A nanobody against a VOC family protein from Actinomycetota

The surface this nanobody covers is a stretch of beta strands with loops at its edges, mixing aromatic side chains with prolines and charged groups. It belongs to a VOC family protein from Actinomycetota, and the sequence used here may be one domain of that protein. All the structures and binding outcomes that follow come from computation, and none has been measured.

Target sequence: MTTGFDHLYVETHDWVAALAFWARLGFQLEYDTGHQSGALRHPQGGPTVFLAQQSLEDPLATEVYLGALPDYEIPAGVHVVSPFVESHWGTKVAIIQDPDGHRYRIQAPTE

Starting nanobody: EVQLVESGGGLVQPGGSLRLSCAASGRTSSIPFEAWFRQAPGQEREFVAGINVDNGNTLYADSVRGRFTNSRDNSKNTLYLQMNSLRAEDTAVYYCAALAGLYDDSTGIPYLRTYWGQGTLVTVSS

Residues are numbered sequentially along each chain, not by an antibody scheme. In the starting model, the binder's CDR3 lies across the target's strands and reaches the loop carrying Trp89. Alongside it, the binder's Phe33, Phe37, Phe47, Leu59 and Trp116 cover a patch formed by the target's Met1, Thr3, Leu69 and Pro70, while framework Arg45 makes a salt bridge with the target's Asp71. Each step edits the binder and compares the result with the reference, the best design so far, which is initially the starting nanobody.

The first step is Y103M, in CDR3, and the modelled interface deteriorates. In the reference, Tyr103 hydrogen-bonds to the target's Glu30 and rests against its Tyr31 and Ala39. The methionine variant has no reliable pose, so its contacts cannot be read. Methionine lacks both the hydroxyl and the flat ring, and this step alone cannot say which loss matters.

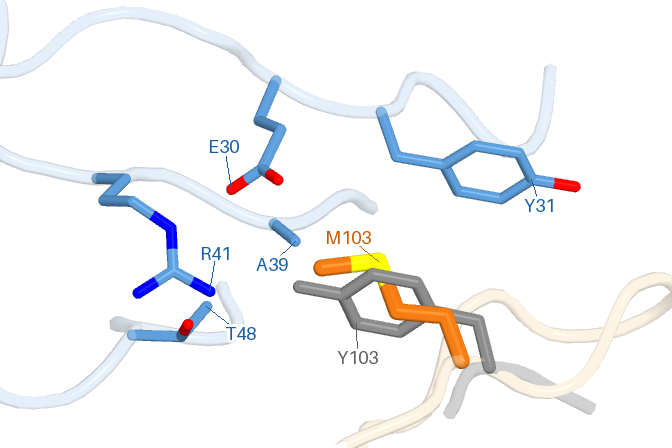
Y103M near the target's Glu30, Tyr31 and Ala39, with the old side chain in gray, the new one in orange and target residues in blue. Throughout, dashed lines are the polar contacts of just the one model drawn; the text counts only contacts that most of the models share.

With P110A, also in CDR3, the modelled interface again deteriorates. The binder's Pro110 sits against the target's His7 and Phe50, and its backbone hydrogen-bonds to the target's Gln107. The alanine variant cannot be placed with confidence. Proline both offers a nonpolar ring and restricts the backbone, and either could be what the loop misses.

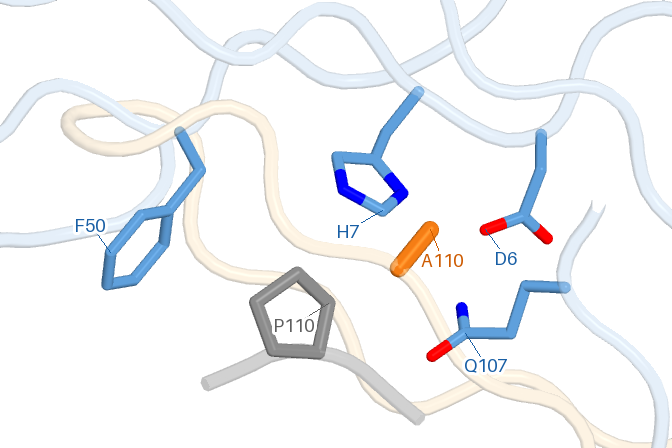
P110A, with the variant laid onto the earlier design's pose, beside the target's Asp6, His7, Phe50 and Gln107.

Next comes A35M in CDR1, which makes the modelled interface deteriorate. The binder's Ala35 only grazes the target's Leu69. A longer nonpolar side chain could in principle extend that contact, but the variant yields no dependable pose. There may be too little room for methionine here.

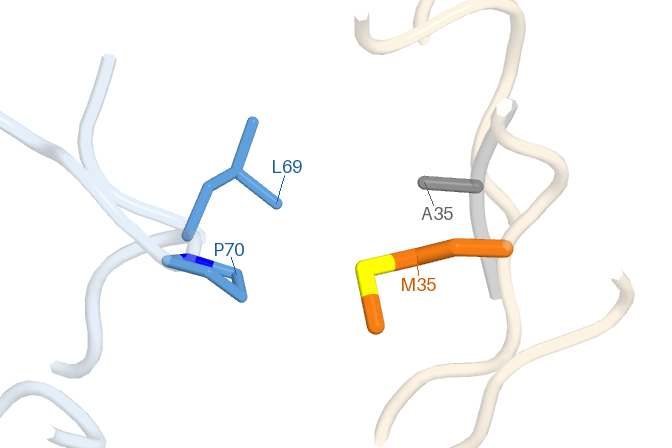
A35M and the target's Leu69 and Pro70.

The modelled interface deteriorates under G101V, in CDR3. The binder's Gly101 has no consistent contact with the target, and the valine variant has no trustworthy pose, so contacts do not explain the result. Glycine allows backbone angles that valine disfavors, and the loop may rely on them.

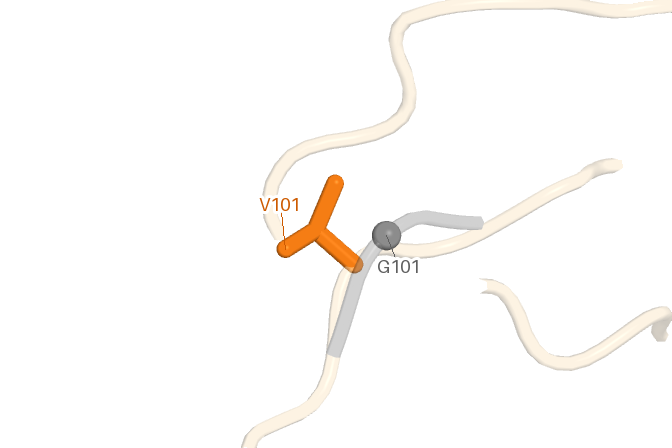
G101V, with no target residue close enough to be drawn.

The following step is I109R, in CDR3, and the modelled interface improves greatly. Ile109 packed only against the target's Trp89. Arginine keeps that contact, reaches the target's Tyr9 and Phe50, and hydrogen-bonds to its Tyr65. Elsewhere, the binder's Phe37 loses touch with the target's Leu69. The likely explanation is that arginine suits an aromatic pocket with polar groups in it: its long chain and flat, positive guanidinium can lie against rings while the tip donates hydrogen bonds. I109R is carried forward in the new reference.

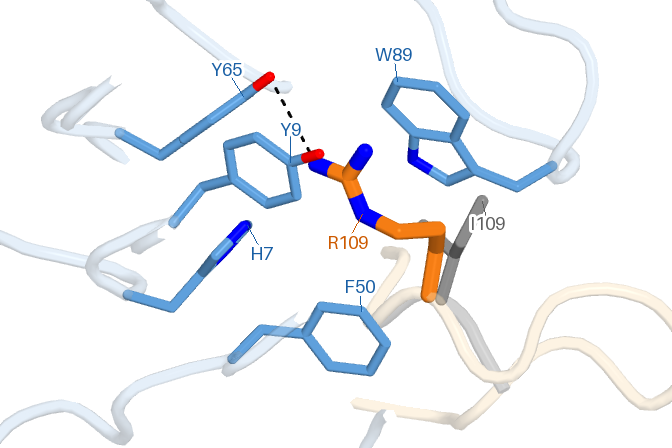
I109R among the target's His7, Tyr9, Phe50, Tyr65 and Trp89.

One position earlier in the chain, G108P causes the modelled interface to deteriorate. Gly108 lightly brushes the target's Tyr31, Thr33 and Phe50, and proline is just as loosely engaged, with Ser37, Phe50 and Trp89. The larger changes are elsewhere. The binder's Tyr103 gains the target's Phe50 but loses its hydrogen bond to Glu30, and the binder's Asp104 leaves the target's Trp89. The binder's Arg109 gains a salt bridge to the target's Glu63, and its Thr114 meets the target's Pro109. Proline probably reshapes the loop, and the new contacts do not make up for the disturbance.

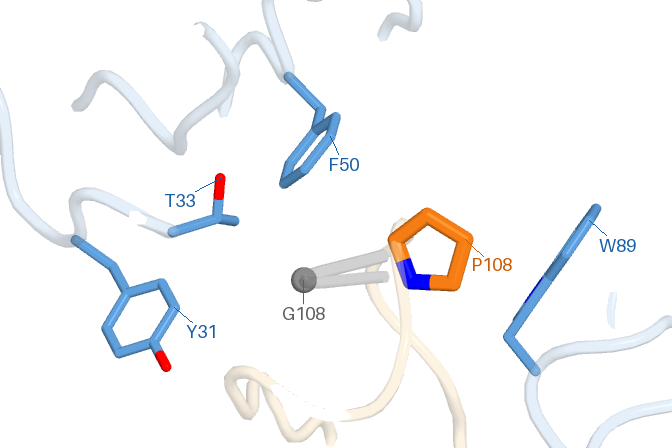
G108P with the target's Tyr31, Thr33, Phe50 and Trp89.

After D104T, the modelled interface deteriorates sharply. Asp104, in CDR3, lies against the target's Trp89, and the threonine variant has no convincing pose. That modest contact hardly explains so large an effect. Aspartate often stabilizes turns by accepting hydrogen bonds from nearby backbone, so a role in shaping the loop is plausible, though unproven.

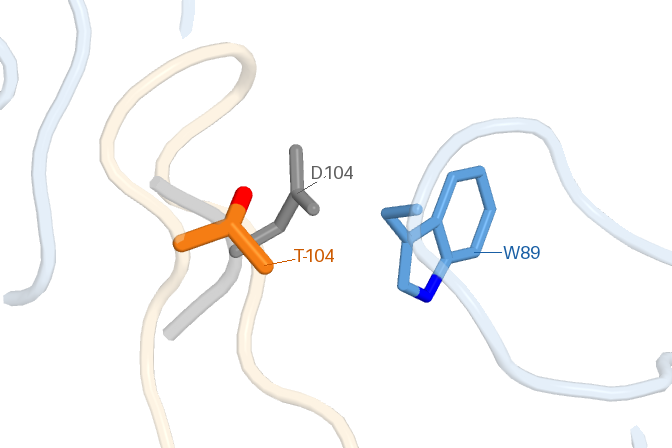
D104T beside the target's Trp89.

T107W, further along CDR3, also brings a steep deterioration of the modelled interface. The binder's Thr107 is in glancing contact with the target's Thr33, Ser37, Phe50, His88 and Trp89. With tryptophan, the model settles on no clear pose. Light contacts with surrounding residues need not mean there is space to fill, and the bulky indole may simply crowd the site.

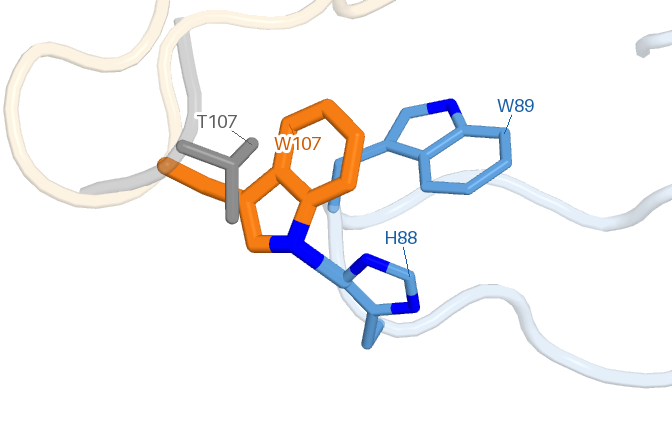
T107W with the target's His88 and Trp89.

Y103F leaves the modelled interface about the same. Phenylalanine cannot make tyrosine's hydrogen bond to the target's Glu30, but it packs against that residue and keeps Tyr31 and Ala39. Read together with Y103M, which was tried on the starting design, this suggests that the aromatic ring matters more than the hydroxyl. The reference keeps tyrosine.

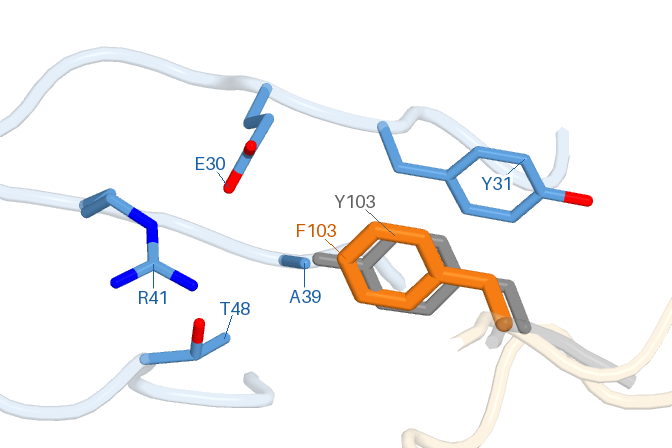
Y103F near the target's Glu30, Tyr31, Ala39 and Arg41.

With D104I, the modelled interface deteriorates severely. A nonpolar side chain might seem a good partner for the target's Trp89, against which Asp104 rests, yet no reliable pose emerges. Threonine and isoleucine both remove the negative charge and both branch close to the backbone, so these edits cannot separate an effect of charge from one of shape.

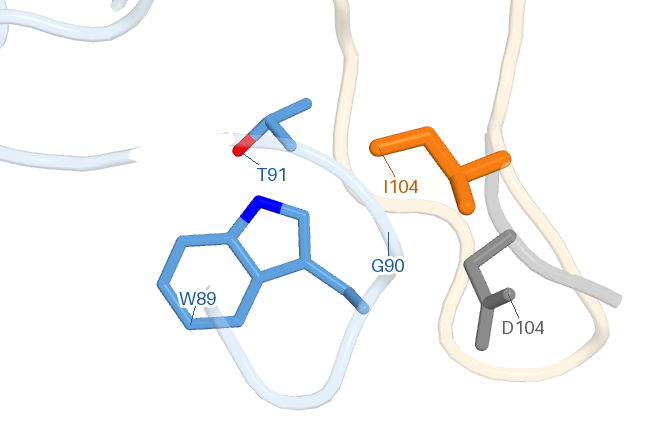
D104I and the target's Trp89, Gly90 and Thr91.

P110A is now tried on the reference carrying Arg109, and the modelled interface deteriorates greatly. This time there is a pose to inspect, and it has shifted. Alanine retains the backbone hydrogen bond to the target's Gln107 but loses proline's packing on His7 and Phe50. The binder's Arg109 also comes away from the target's Phe50. The proline ring therefore seems to do two jobs, packing against the strands and holding its neighbor in place.

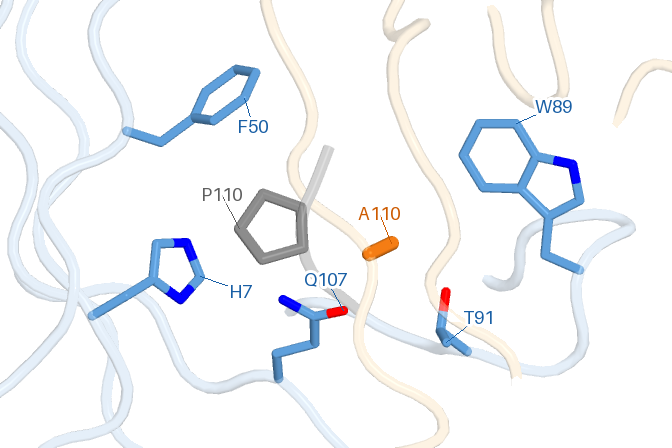
P110A with the target's His7, Phe50, Trp89, Thr91 and Gln107.

Under R109E, the modelled interface deteriorates. Where arginine packs against the target's Tyr9, Phe50 and Trp89 and hydrogen-bonds to Tyr65, glutamate only skims Phe50 and Trp89. It is shorter, normally cannot donate hydrogen bonds, and carries a charge poorly matched to the faces of aromatic rings. Any of these could contribute.

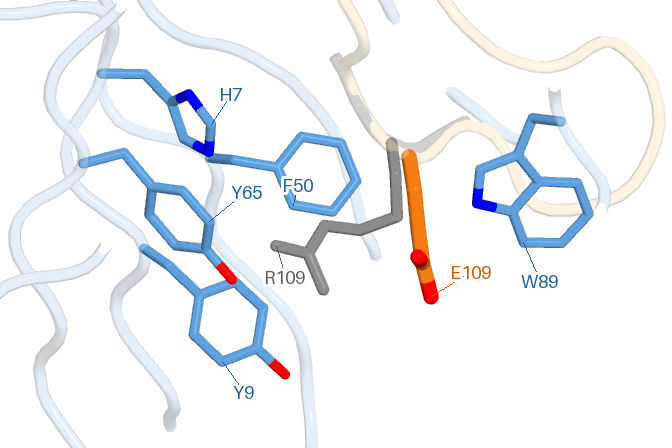
R109E among the target's His7, Tyr9, Phe50, Tyr65 and Trp89.

The step L112K, in CDR3, improves the modelled interface. In the reference, Leu112 lies against the target's Gly67, Gln107 and Pro109. Lysine gives up that packing and forms a salt bridge with the target's Asp6. Meanwhile, the binder's Leu99 moves from the target's Pro109 to its Leu69 and Pro70. Pairing with the acidic side chain is the most direct explanation, although the repacking may also help. L112K joins I109R in the reference.

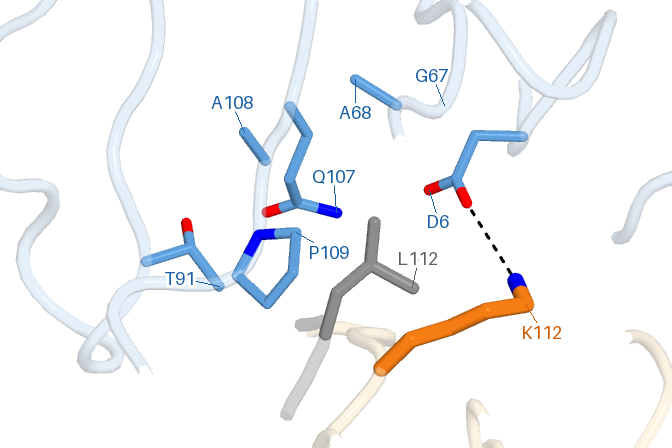
L112K near the target's Asp6, Gly67, Gln107 and Pro109.

T114V, near the end of CDR3, leaves the modelled interface essentially unchanged. Valine, similar in shape to threonine but without the hydroxyl, keeps the contact with the target's Pro70 and adds its Pro109. The binder's Phe37 also regains the target's Leu69. Added contacts do not always bring a predicted benefit, and Thr114 stays.

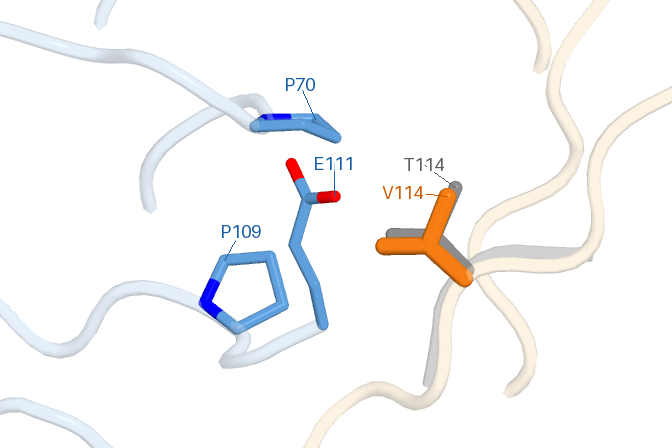
T114V with the target's Pro70, Pro109 and Glu111.

For Y111F, in CDR3, the modelled interface holds steady. Either ring packs against the target's Thr91, and in the variant the binder's Thr107 settles against the target's Trp89. The hydroxyl appears to add little here, and the reference is unchanged.

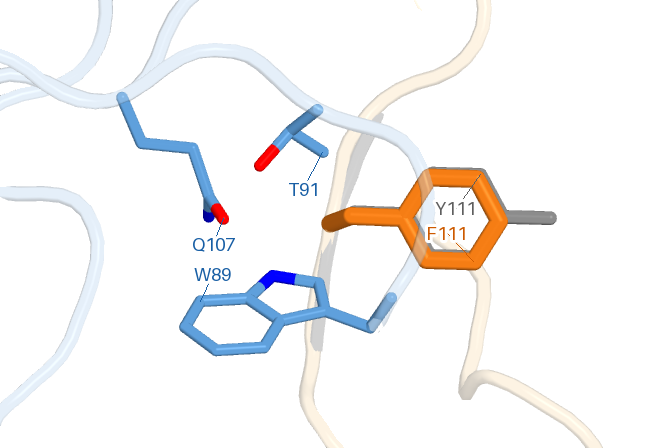
Y111F beside the target's Trp89, Thr91 and Gln107.

With R109N, the modelled interface deteriorates heavily. In the current reference, Arg109 hydrogen-bonds to the target's His7 and Tyr65 and packs against Tyr9, Phe50 and Trp89. Asparagine keeps only Trp89. Elsewhere, the binder's Tyr111 gains the target's Trp89, while its Tyr103 stops packing on the target's Glu30. Isoleucine, glutamate and asparagine all fall short of arginine, so neither nonpolar bulk nor polarity alone seems enough. The pocket appears to favor arginine's combination of reach, positive charge and hydrogen-bond donors.

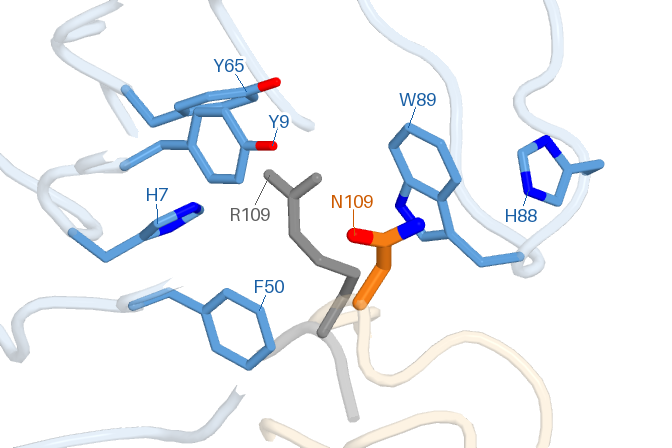
R109N among the target's His7, Tyr9, Phe50, Tyr65, His88 and Trp89.

The best design overall carries I109R/L112K. Its modelled interface is greatly improved over the start, and is predicted with moderate confidence.

Final nanobody: EVQLVESGGGLVQPGGSLRLSCAASGRTSSIPFEAWFRQAPGQEREFVAGINVDNGNTLYADSVRGRFTNSRDNSKNTLYLQMNSLRAEDTAVYYCAALAGLYDDSTGRPYKRTYWGQGTLVTVSS

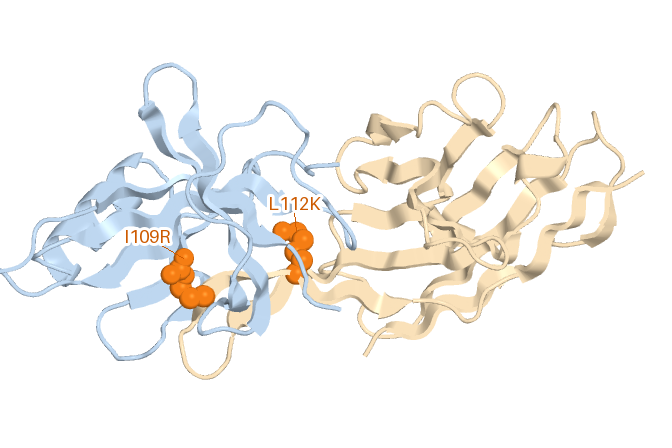
The whole final complex, with the target in pale blue, the binder in pale orange and the side chains that differ from the start as orange spheres.

For this target, the predictions favor a CDR3 that reaches into the aromatic pocket. They favor arginine at binder position 109, among the target's His7, Tyr9, Phe50, Tyr65 and Trp89, and proline at binder position 110, against the target's His7 and Phe50. Binder position 112 does better with lysine, paired with the target's Asp6, than with leucine. Binder position 103 appears to need an aromatic ring by the target's Tyr31 and Ala39, and 104 is best left as aspartate. Tyrosine and phenylalanine serve equally at binder positions 103 and 111, as do threonine and valine at 114. The binder's Phe33, Phe37, Arg45, Phe47, Leu59, Leu99 and Trp116 also contact the target, but were never edited, so their preferences are unknown.

The predictions argue against shorter or acidic replacements for the binder's Arg109, alanine at 110, methionine at 103, and threonine or isoleucine at 104. They also discourage added bulk at the binder's Ala35 and Thr107, and valine or proline in place of Gly101 and Gly108 respectively, where little contact with the target does not mean freedom to change.